A flat protein surface poses an awkward chemical problem. Its greasy side chains are worth covering, but they often lie among charged groups and exposed backbone that give up their water only reluctantly. A binder has to bury the first kind while finding partners for the second. The site here, on a YugN-like family protein from Paenibacillus, is such a mixture, with aromatic and charged residues spread over several strands and their neighboring loops.

The target sequence is: MIINNTGLDGVQSELSHLDDSAEQLGFVRWQWEYYRATYDLKLEDRATNSEYFVRINTRAVEGKLENPHAVLAIEAVYIGKATFPHGMEYESPIPEPIMSIANQKLEQLKQLLA

The starting binder, a 124-residue nanobody, is: QVQLQESGGGLVQAGGSLRLSCTVSGRSFNNLALGWFRQAAGKGREFVAAMVVGGGWTYHTDSVKGRFTISKDSAKNTMYLQMNSLKPEDTAVYYCAHKGGGDLGWGESFFVNWGQGTQVTVSS

Predicted starting complex, target first:
């Protein structure tokens, strides 16, 4: 599902600053082209042996990856249940403890990027 | 552009082991998601295993769990597939591939760059 009202949508940051901020919070960046990247945070629910991902989609608005001075814009933030091999599934409810951690991490990221 | 080169294929007896290598260039290895696929004669390519390299997150299809292990050596820009307890039905051309797009789906259509393939033949 999309996480609305994070205060992150449209936020811009240099790649180096975004990488440093996201890494502090456990996010892992990966990319498939020069102008788009995701920052993913894996959250494990040990009670159900399930994995959830908080995903931050970004787009380069100045320069290109992996120039440390490229400027990335956050386009959207998602949370979903990981399902193999189909990827993230967005229809299942997110457990409250998982959502609470996700919101905490996103607020901390917002503060680091402010 | 991501470039991929497989090696390590060959002929092995059932019950044996083989390690495939995939050397990657063109982009920073640790920022990639990579996969192994295989194609038996007369069949489509099927997913075997994958890795989000930077996080070390790995995924395996059910038929190879416990027998195949995906791993990496970032200093060598190389992903590996360790194949143990090999069976004749594992006979195929094995491909490594680079995942495109932002979805965490692991189907063939999500992969945009492919190696040339390496033949693995498991005899009875």
């Amino acid at each position: 599902m999309i996480i609305n009202n994070t205060g992150l949508d449209g936020v811009q940051s240099e790649l180096s600053h975004l990488d440093d901020s996201a890494e502090q919070l456990g996010f892992v960046r990966w990319q498939w082209e020069y102008y788009r990247a995701t920052y993913d945070l894996k959250l494990e629910d040990r009670a159900t042996n399930s994995e959830y991902f908080v995903r931050i989609n970004t787009r380069a608005v100045e320069g290109k990856l992996e120039n440390p001075h490229a400027v990335l814009a956050i386009e959207a933030v998602y949370i979903g249940k990981a399902t193999f091999p189909h990827g993230m599934e967005y229809e299942s409810p997110i457990p409250e403890p998982i959502m609470s951690i996700a919101n905490q991490k996103l607020e901390q990221l917002k503060q680091l990027l402010a | 552009q991501v470039q991929l080169q497989e090696s390590g294929g060959g002929l092995v007896q059932a019950g044996g082991s083989l390690r495939l290598s995939c050397t990657v260039s063109g982009r920073s290895f640790n920022n990639l998601a990579l996969g192994w696929f295989r194609q038996a004669a007369g069949k489509g390519r099927e997913f075997v295993a994958a890795m989000v390299v930077g996080g070390g997150w790995t995924y395996h299809t059910d038929s190879v769990k416990g027998r195949f292990t995906i791993s990496k050596d970032s200093a060598k820009n190389t992903m590996y597939l360790q194949m143990n307890s090999l069976k004749p039905e594992d006979t195929a051309v094995y491909y490594c591939a680079h995942k495109g797009g932002g979805d965490l789906g692991w189907g063939e259509s999500f992969f945009v760059n492919w190696g040339q393939g390496t033949q693995v033949t498991v005899s009875s």

Numbering runs sequentially along each chain and follows no antibody scheme. All structures and binding effects here are computed, and none is measured in a laboratory.

At the start, the nanobody's CDR1 loop meets target residues W30 through E33, and CDR2 lays W57 across the target's V28, D40, K42 and F53. CDR3 reaches from the target's W32 to its loop around P85. A script picks the substitutions, and each mutant is built on and compared with the best design so far, which we call the reference.

Y59N, in CDR2, ranks far worse than the starting design. The tyrosine rests against the target's F84, and with asparagine in its place the model finds no reliable pose for the complex. A short amide probably cannot supply the reach or the broad surface of an aromatic ring.

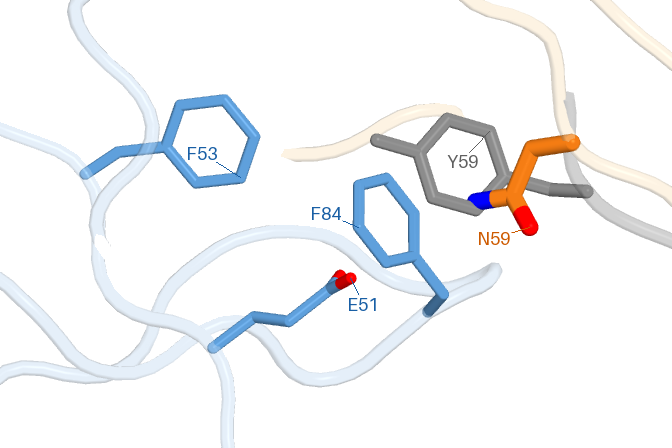
Y59N near the target's E51, F53 and F84, with the old side chain in gray, the new one in orange and target residues in blue. In every panel, a dashed line is a polar contact in that particular model; some don't hold up in repeat predictions, and the text doesn't count them.

Combining R27K, W57F and G102E brings a large predicted loss. In the reference, R27 hydrogen-bonds to the backbone of target W32 and E33, W57 covers its broad patch, and the backbone of G102 bonds to target R55. Lysine has fewer hydrogen-bond donors, phenylalanine is smaller, and glutamate is less flexible in the backbone. Any could matter, and the mutant's placement is too uncertain to say which.

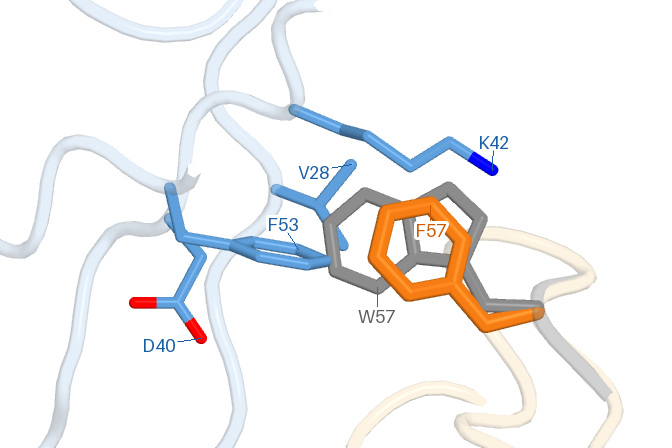
W57F, laid onto the earlier pose, with the target's V28, D40, K42 and F53.

With G105Q in CDR3, computed binding stays about level. Glycine only grazes target residues P85 to G87, whereas glutamine settles against H86. Binder G102 also gains a backbone bond to target Q31, but CDR1 loses contacts with target Q31 and E33. The changes may simply cancel, and the starting design remains the reference.

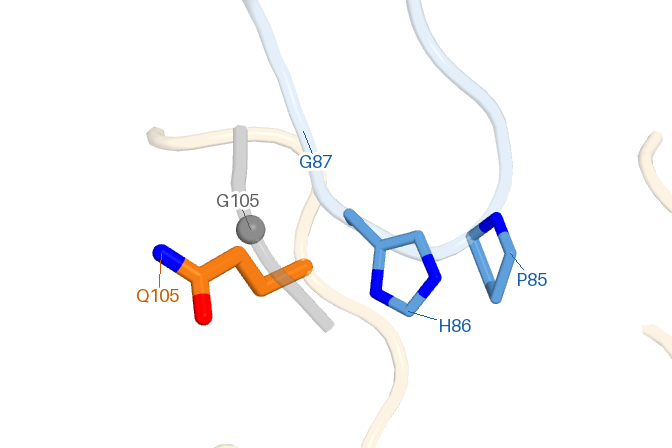
G105Q beside the target's P85, H86 and G87.

K99Q, also in CDR3, ranks better and becomes the reference. Both side chains lie against target W30, so the visible differences are elsewhere: binder Y59 gains a hydrogen bond to target E51, and binder D103 gains one to the backbone of target M88, while binder L104 leaves target G87. Removing the positive charge may let the loop settle more comfortably.

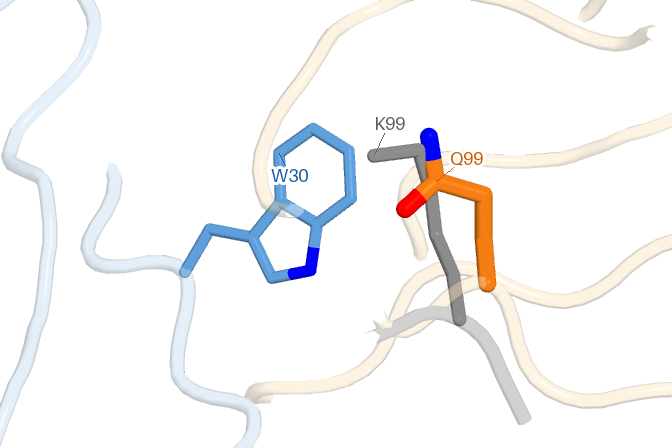
K99Q against the target's W30.

G107N makes no real difference to the ranking and is not kept. This CDR3 glycine brushes target P85, and asparagine brushes P85 and H86. The position seems to have room for a small polar group but little to offer it.

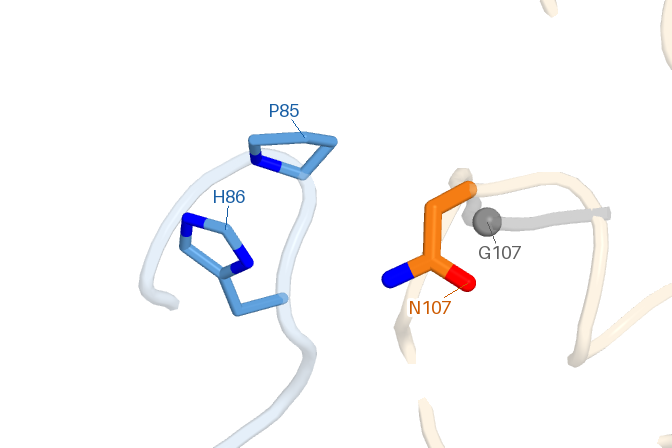
G107N near the target's P85 and H86.

G54I, in CDR2, is expected to be a much weaker binder. Glycine hardly reaches target V28, while isoleucine presses on both V28 and W30. Despite that and some other new contacts, binder R27 loses its hold on target E33, and binder N31 loses its backbone bond to target Q31. The added bulk may shift the binder or strain a turn that needs glycine.

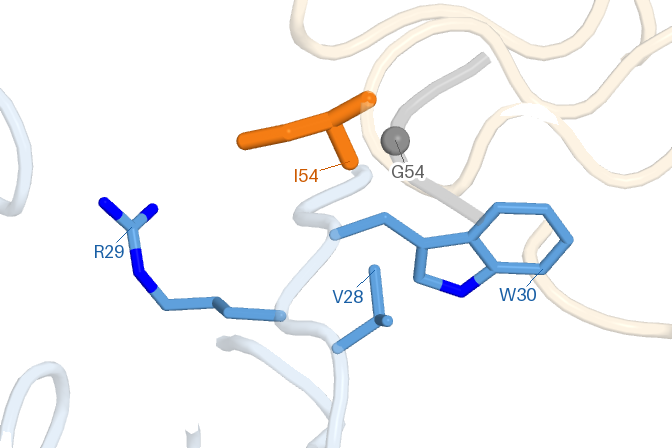
G54I with the target's V28, R29 and W30.

The pair G55I and D103Q is far less likely to bind, by the model, which cannot place it with confidence. G55 in CDR2 sits at the edge of target V28, and D103 in CDR3 bonds to the backbone of target M88. The mutant both stiffens one loop and removes a negative charge from the other, so the cause is unresolved.

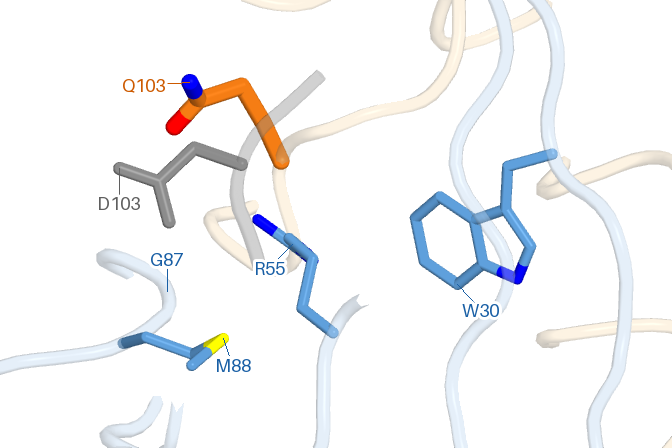
D103Q among the target's W30, R55, G87 and M88.

Computed binding drops steeply with G100L and W106I, again without a dependable pose. In CDR3, G100 makes only glancing contact with target W32, while W106 covers target F84 and P85 and pairs its backbone with that of P85. Losing the large indole ring is a plausible cause, though the leucine may contribute.

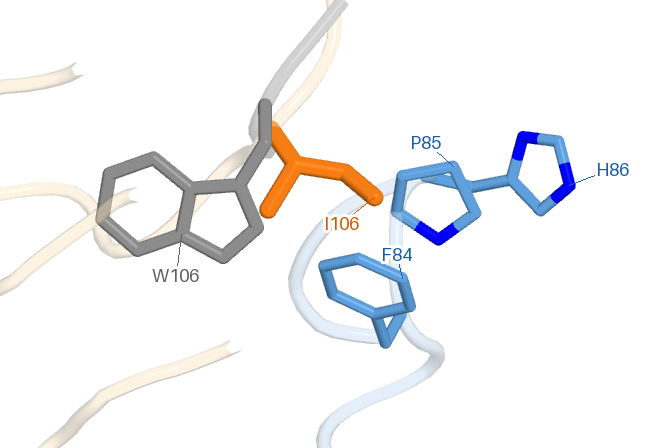
W106I, laid onto the earlier pose, by the target's F84, P85 and H86.

A mutant carrying L32V, L104Y and W106Y ranks far worse and yields no trustworthy complex. L32 in CDR1 scarcely meets target W30 and Q31, whereas L104 sits against target W30, F53 and M88. This is another failure in which the binder gives up W106, this time for a smaller aromatic ring, but the three substitutions cannot be judged separately.

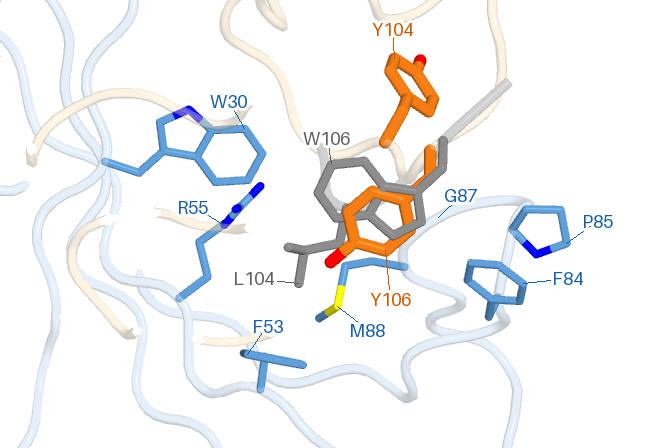
L104Y and W106Y, laid onto the earlier pose, with target residues including W30, F53, F84, P85 and M88.

Y59P is a large predicted loss, with no well-defined binding mode. The reference tyrosine now both touches target F84 and hydrogen-bonds to target E51. Proline offers neither the aromatic ring nor the hydroxyl, and it may distort the backbone too. Together with the asparagine result, this suggests that tyrosine's long, flat side chain matters here.

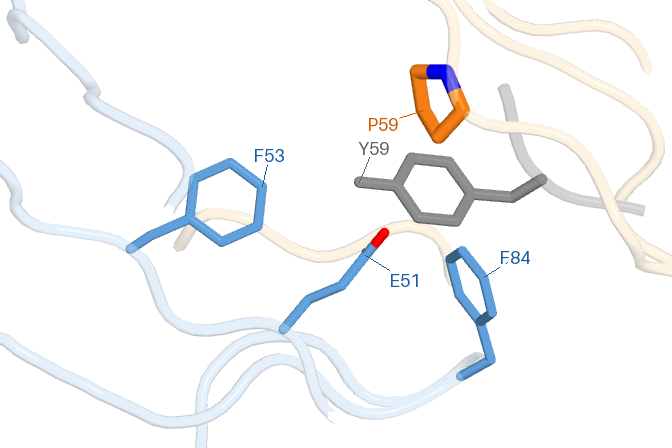
Y59P near the target's E51, F53 and F84.

G55P with D103E is expected to bind more weakly. Proline makes firmer contact with target V28 than glycine does, and glutamate bonds to target M88 backbone to backbone, but binder Y59 loses its bond to target E51. The charge at 103 is preserved, so the cost could lie in the longer side chain or in the rigid proline.

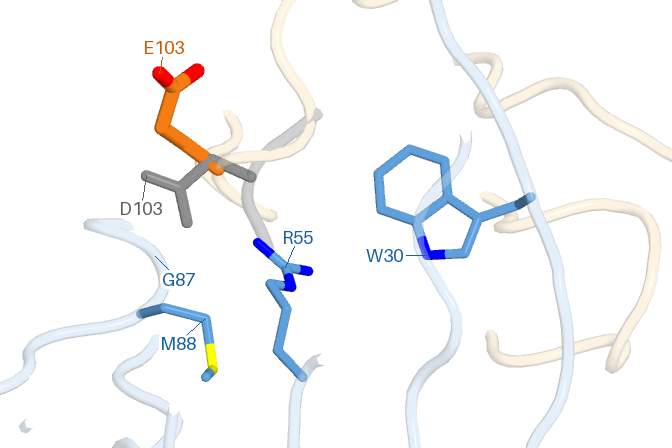
D103E with the target's W30, R55, G87 and M88.

G100I together with L104Y ranks far better, and both enter the reference. Isoleucine leans on target W32, which glycine only skims. Tyrosine keeps leucine's contacts with target W30, F53 and M88 and adds hydrogen bonds to target W30 and D40. A ring tipped with a hydroxyl suits a greasy patch with a polar edge.

The predicted gain belongs to the pair, and it comes even though CDR1 gives up contacts with target Q31 and E33. It also shows that tyrosine at 104 can be accommodated, so the earlier triple mutant probably suffers from its other substitutions or from their combination.

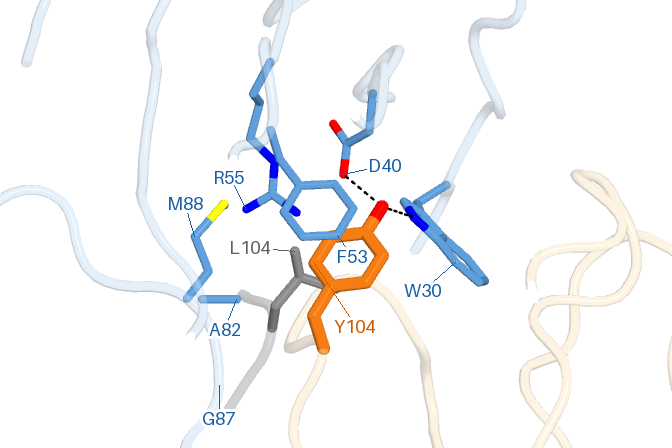
L104Y surrounded by target residues including W30, D40, F53, R55 and M88.

With I100G and F110E, both in CDR3, computed binding goes down. Returning to glycine gives up most of the contact with target W32, and glutamate abandons the contact that phenylalanine makes with target H86. Binder Y104 also loses its bond to target W30. This fits a useful role for the isoleucine, without isolating it.

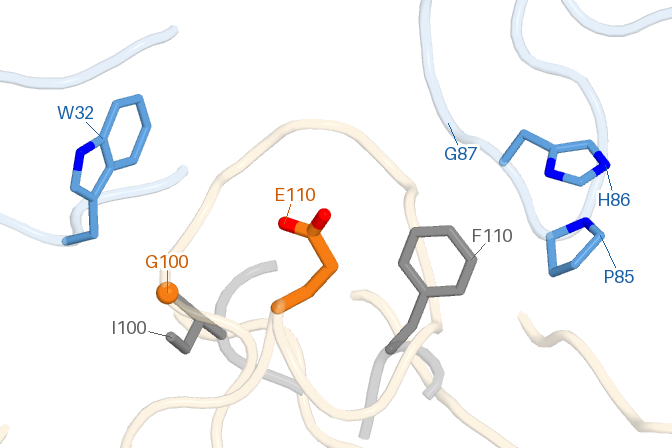
I100G and F110E with the target's W32, P85, H86 and G87.

A33V, F110D and V112H together are more likely to bind, by the model, and form the new reference. In CDR1, valine packs against target W30, which alanine only just reaches. Aspartate at 110 drops the contact with target H86, and CDR3 position 112 has no consistent target contact before or after.

CDR1 also gains hydrogen bonds, from R27 to the backbone of target W32, from S28 to target E66 and from N31 to target R29, although binder V52 and Y104 give up some contact with target W30. Valine is the most direct explanation, but the other substitutions could help by reshaping CDR3.

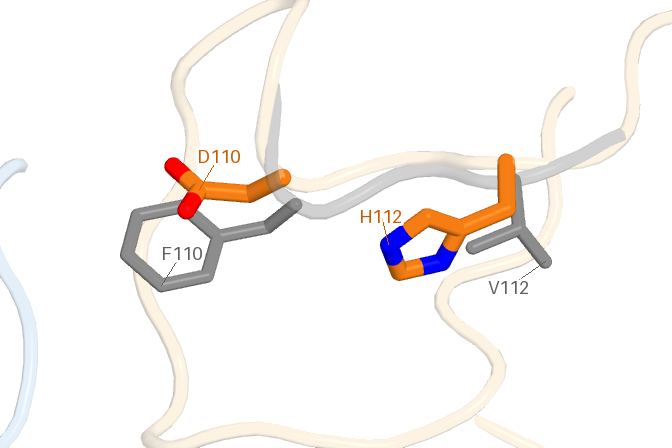
F110D and V112H, with the old binder laid onto the new pose and no target residue close enough to draw.

D103V ranks far worse. In this reference, the aspartate forms a salt bridge with target R55, hydrogen-bonds to target Y90 and lies against target M88. Valine retains only the backbone pairing with M88, and binder Q99 loses its hold on target W30 as well. Since the mutants with glutamine or glutamate here also rank worse, a short acidic side chain appears to fit best.

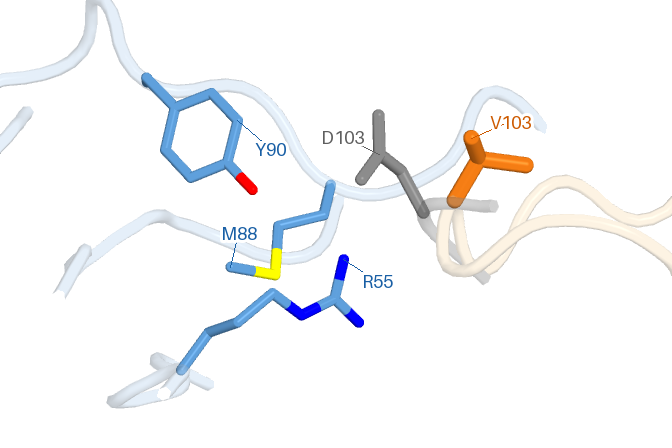
D103V facing the target's R55, M88 and Y90.

N31A combined with I100W gives a predicted loss. Alanine preserves the contacts with target Q31 but cannot make asparagine's hydrogen bond to target R29. Tryptophan reaches target E33 and loses the backbone bond that isoleucine makes to target W30. Either lost bond could be responsible, as could binder R27 letting go of the backbone of target W32.

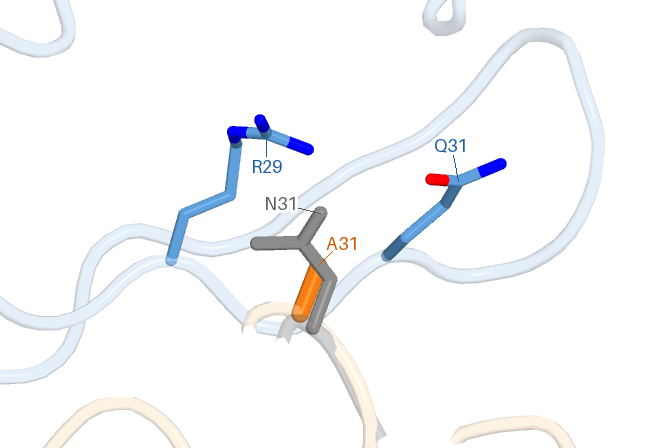
N31A beside the target's R29 and Q31.

G101D, in CDR3, is expected to be a weaker binder. Glycine lightly touches target W30 and W32, and aspartate lies against W32, while binder D103 loses its bond to target Y90. A carboxylate is a poor partner for a tryptophan face, and it may also disturb the nearby D103.

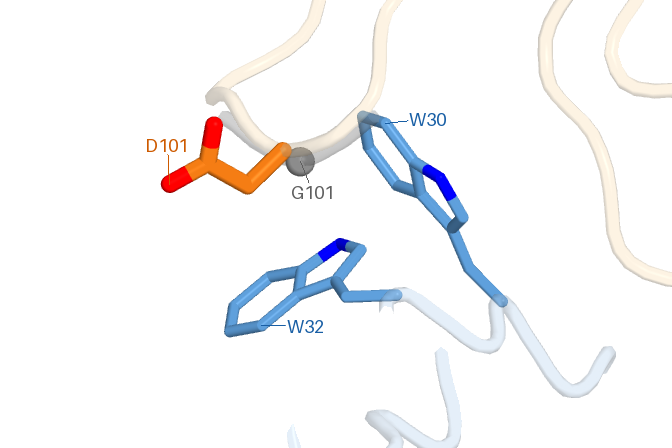
G101D near the target's W30 and W32.

Computed binding falls sharply with S28T in CDR1. Threonine keeps serine's hydrogen bond to target E66, so the local contact does not explain the result. Elsewhere, binder N31 loses its bond to target R29, and binder Q99 and I100 lose their backbone bonds to target W30. The extra methyl group may nudge the loops out of position.

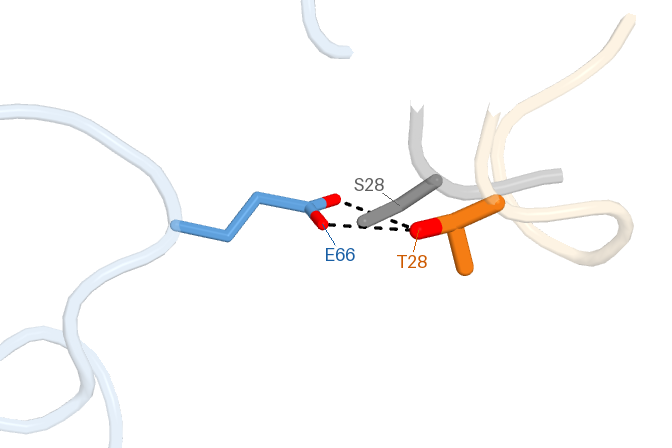
S28T next to the target's E66.

V33I is much less likely to bind, by the model. Isoleucine still contacts target W30, but binder Q99 comes away from that residue and binder S28 loses target E66. New contacts with target E33 and D40 do not compensate. The space beside W30 appears to hold valine with little to spare.

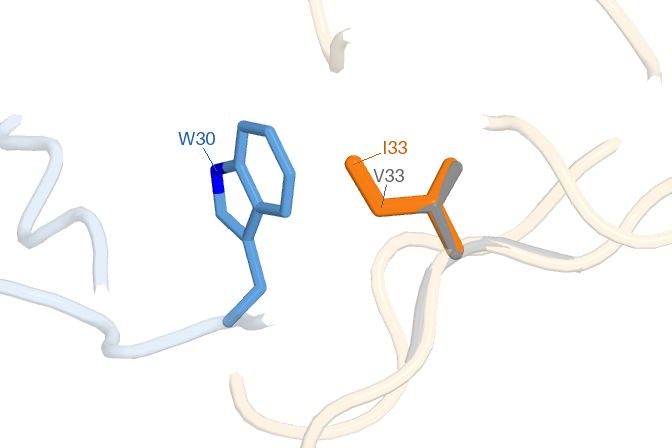
V33I against the target's W30.

The best design overall carries A33V, K99Q, G100I, L104Y, F110D and V112H. It ranks far better than the start and has a confidently predicted interface.

Its sequence is: QVQLQESGGGLVQAGGSLRLSCTVSGRSFNNLVLGWFRQAAGKGREFVAAMVVGGGWTYHTDSVKGRFTISKDSAKNTMYLQMNSLKPEDTAVYYCAHQIGGDYGWGESDFHNWGQGTQVTVSS

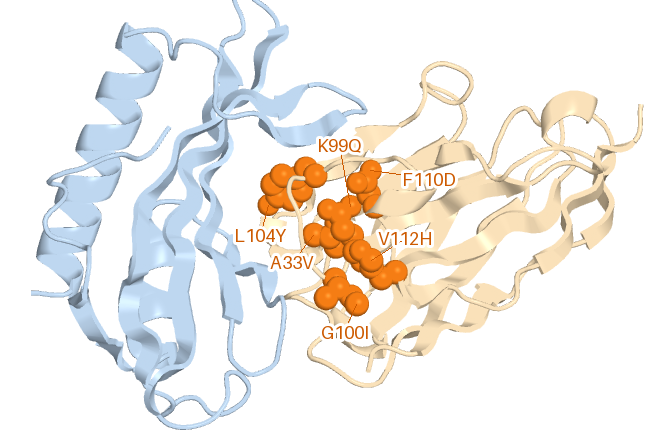
The final complex, with the target in pale blue, the binder in pale orange and side chains that differ from the start as orange spheres.

The predictions favor a binder that fits closely around the target's W30, with valine at binder position 33, glutamine at 99 and tyrosine at 104, whose hydroxyl also reaches target D40. Isoleucine at 100 belongs to this arrangement, although its final contact with W30 is through the backbone. Aromatic residues cover the flanks: binder W57 on target V28, K42 and F53, binder Y59 at target E51, and binder F47 and W106 on target F84. The evidence for the tyrosine at 59 is direct, while the tryptophans are only tested alongside other substitutions.

For the polar groups, the predictions favor short, well-placed partners: aspartate at binder position 103 for target R55 and Y90, serine at 28 for target E66 and, less certainly, asparagine at 31 for target R29. Binder R27 and G102 add bonds to the target's backbone and to its R55, respectively. The predictions argue against removing the acid at binder position 103, adding one at 101, or adding bulk at 28, 33 and 54, where a side chain can keep or even extend its own contacts while the interface around it loses others.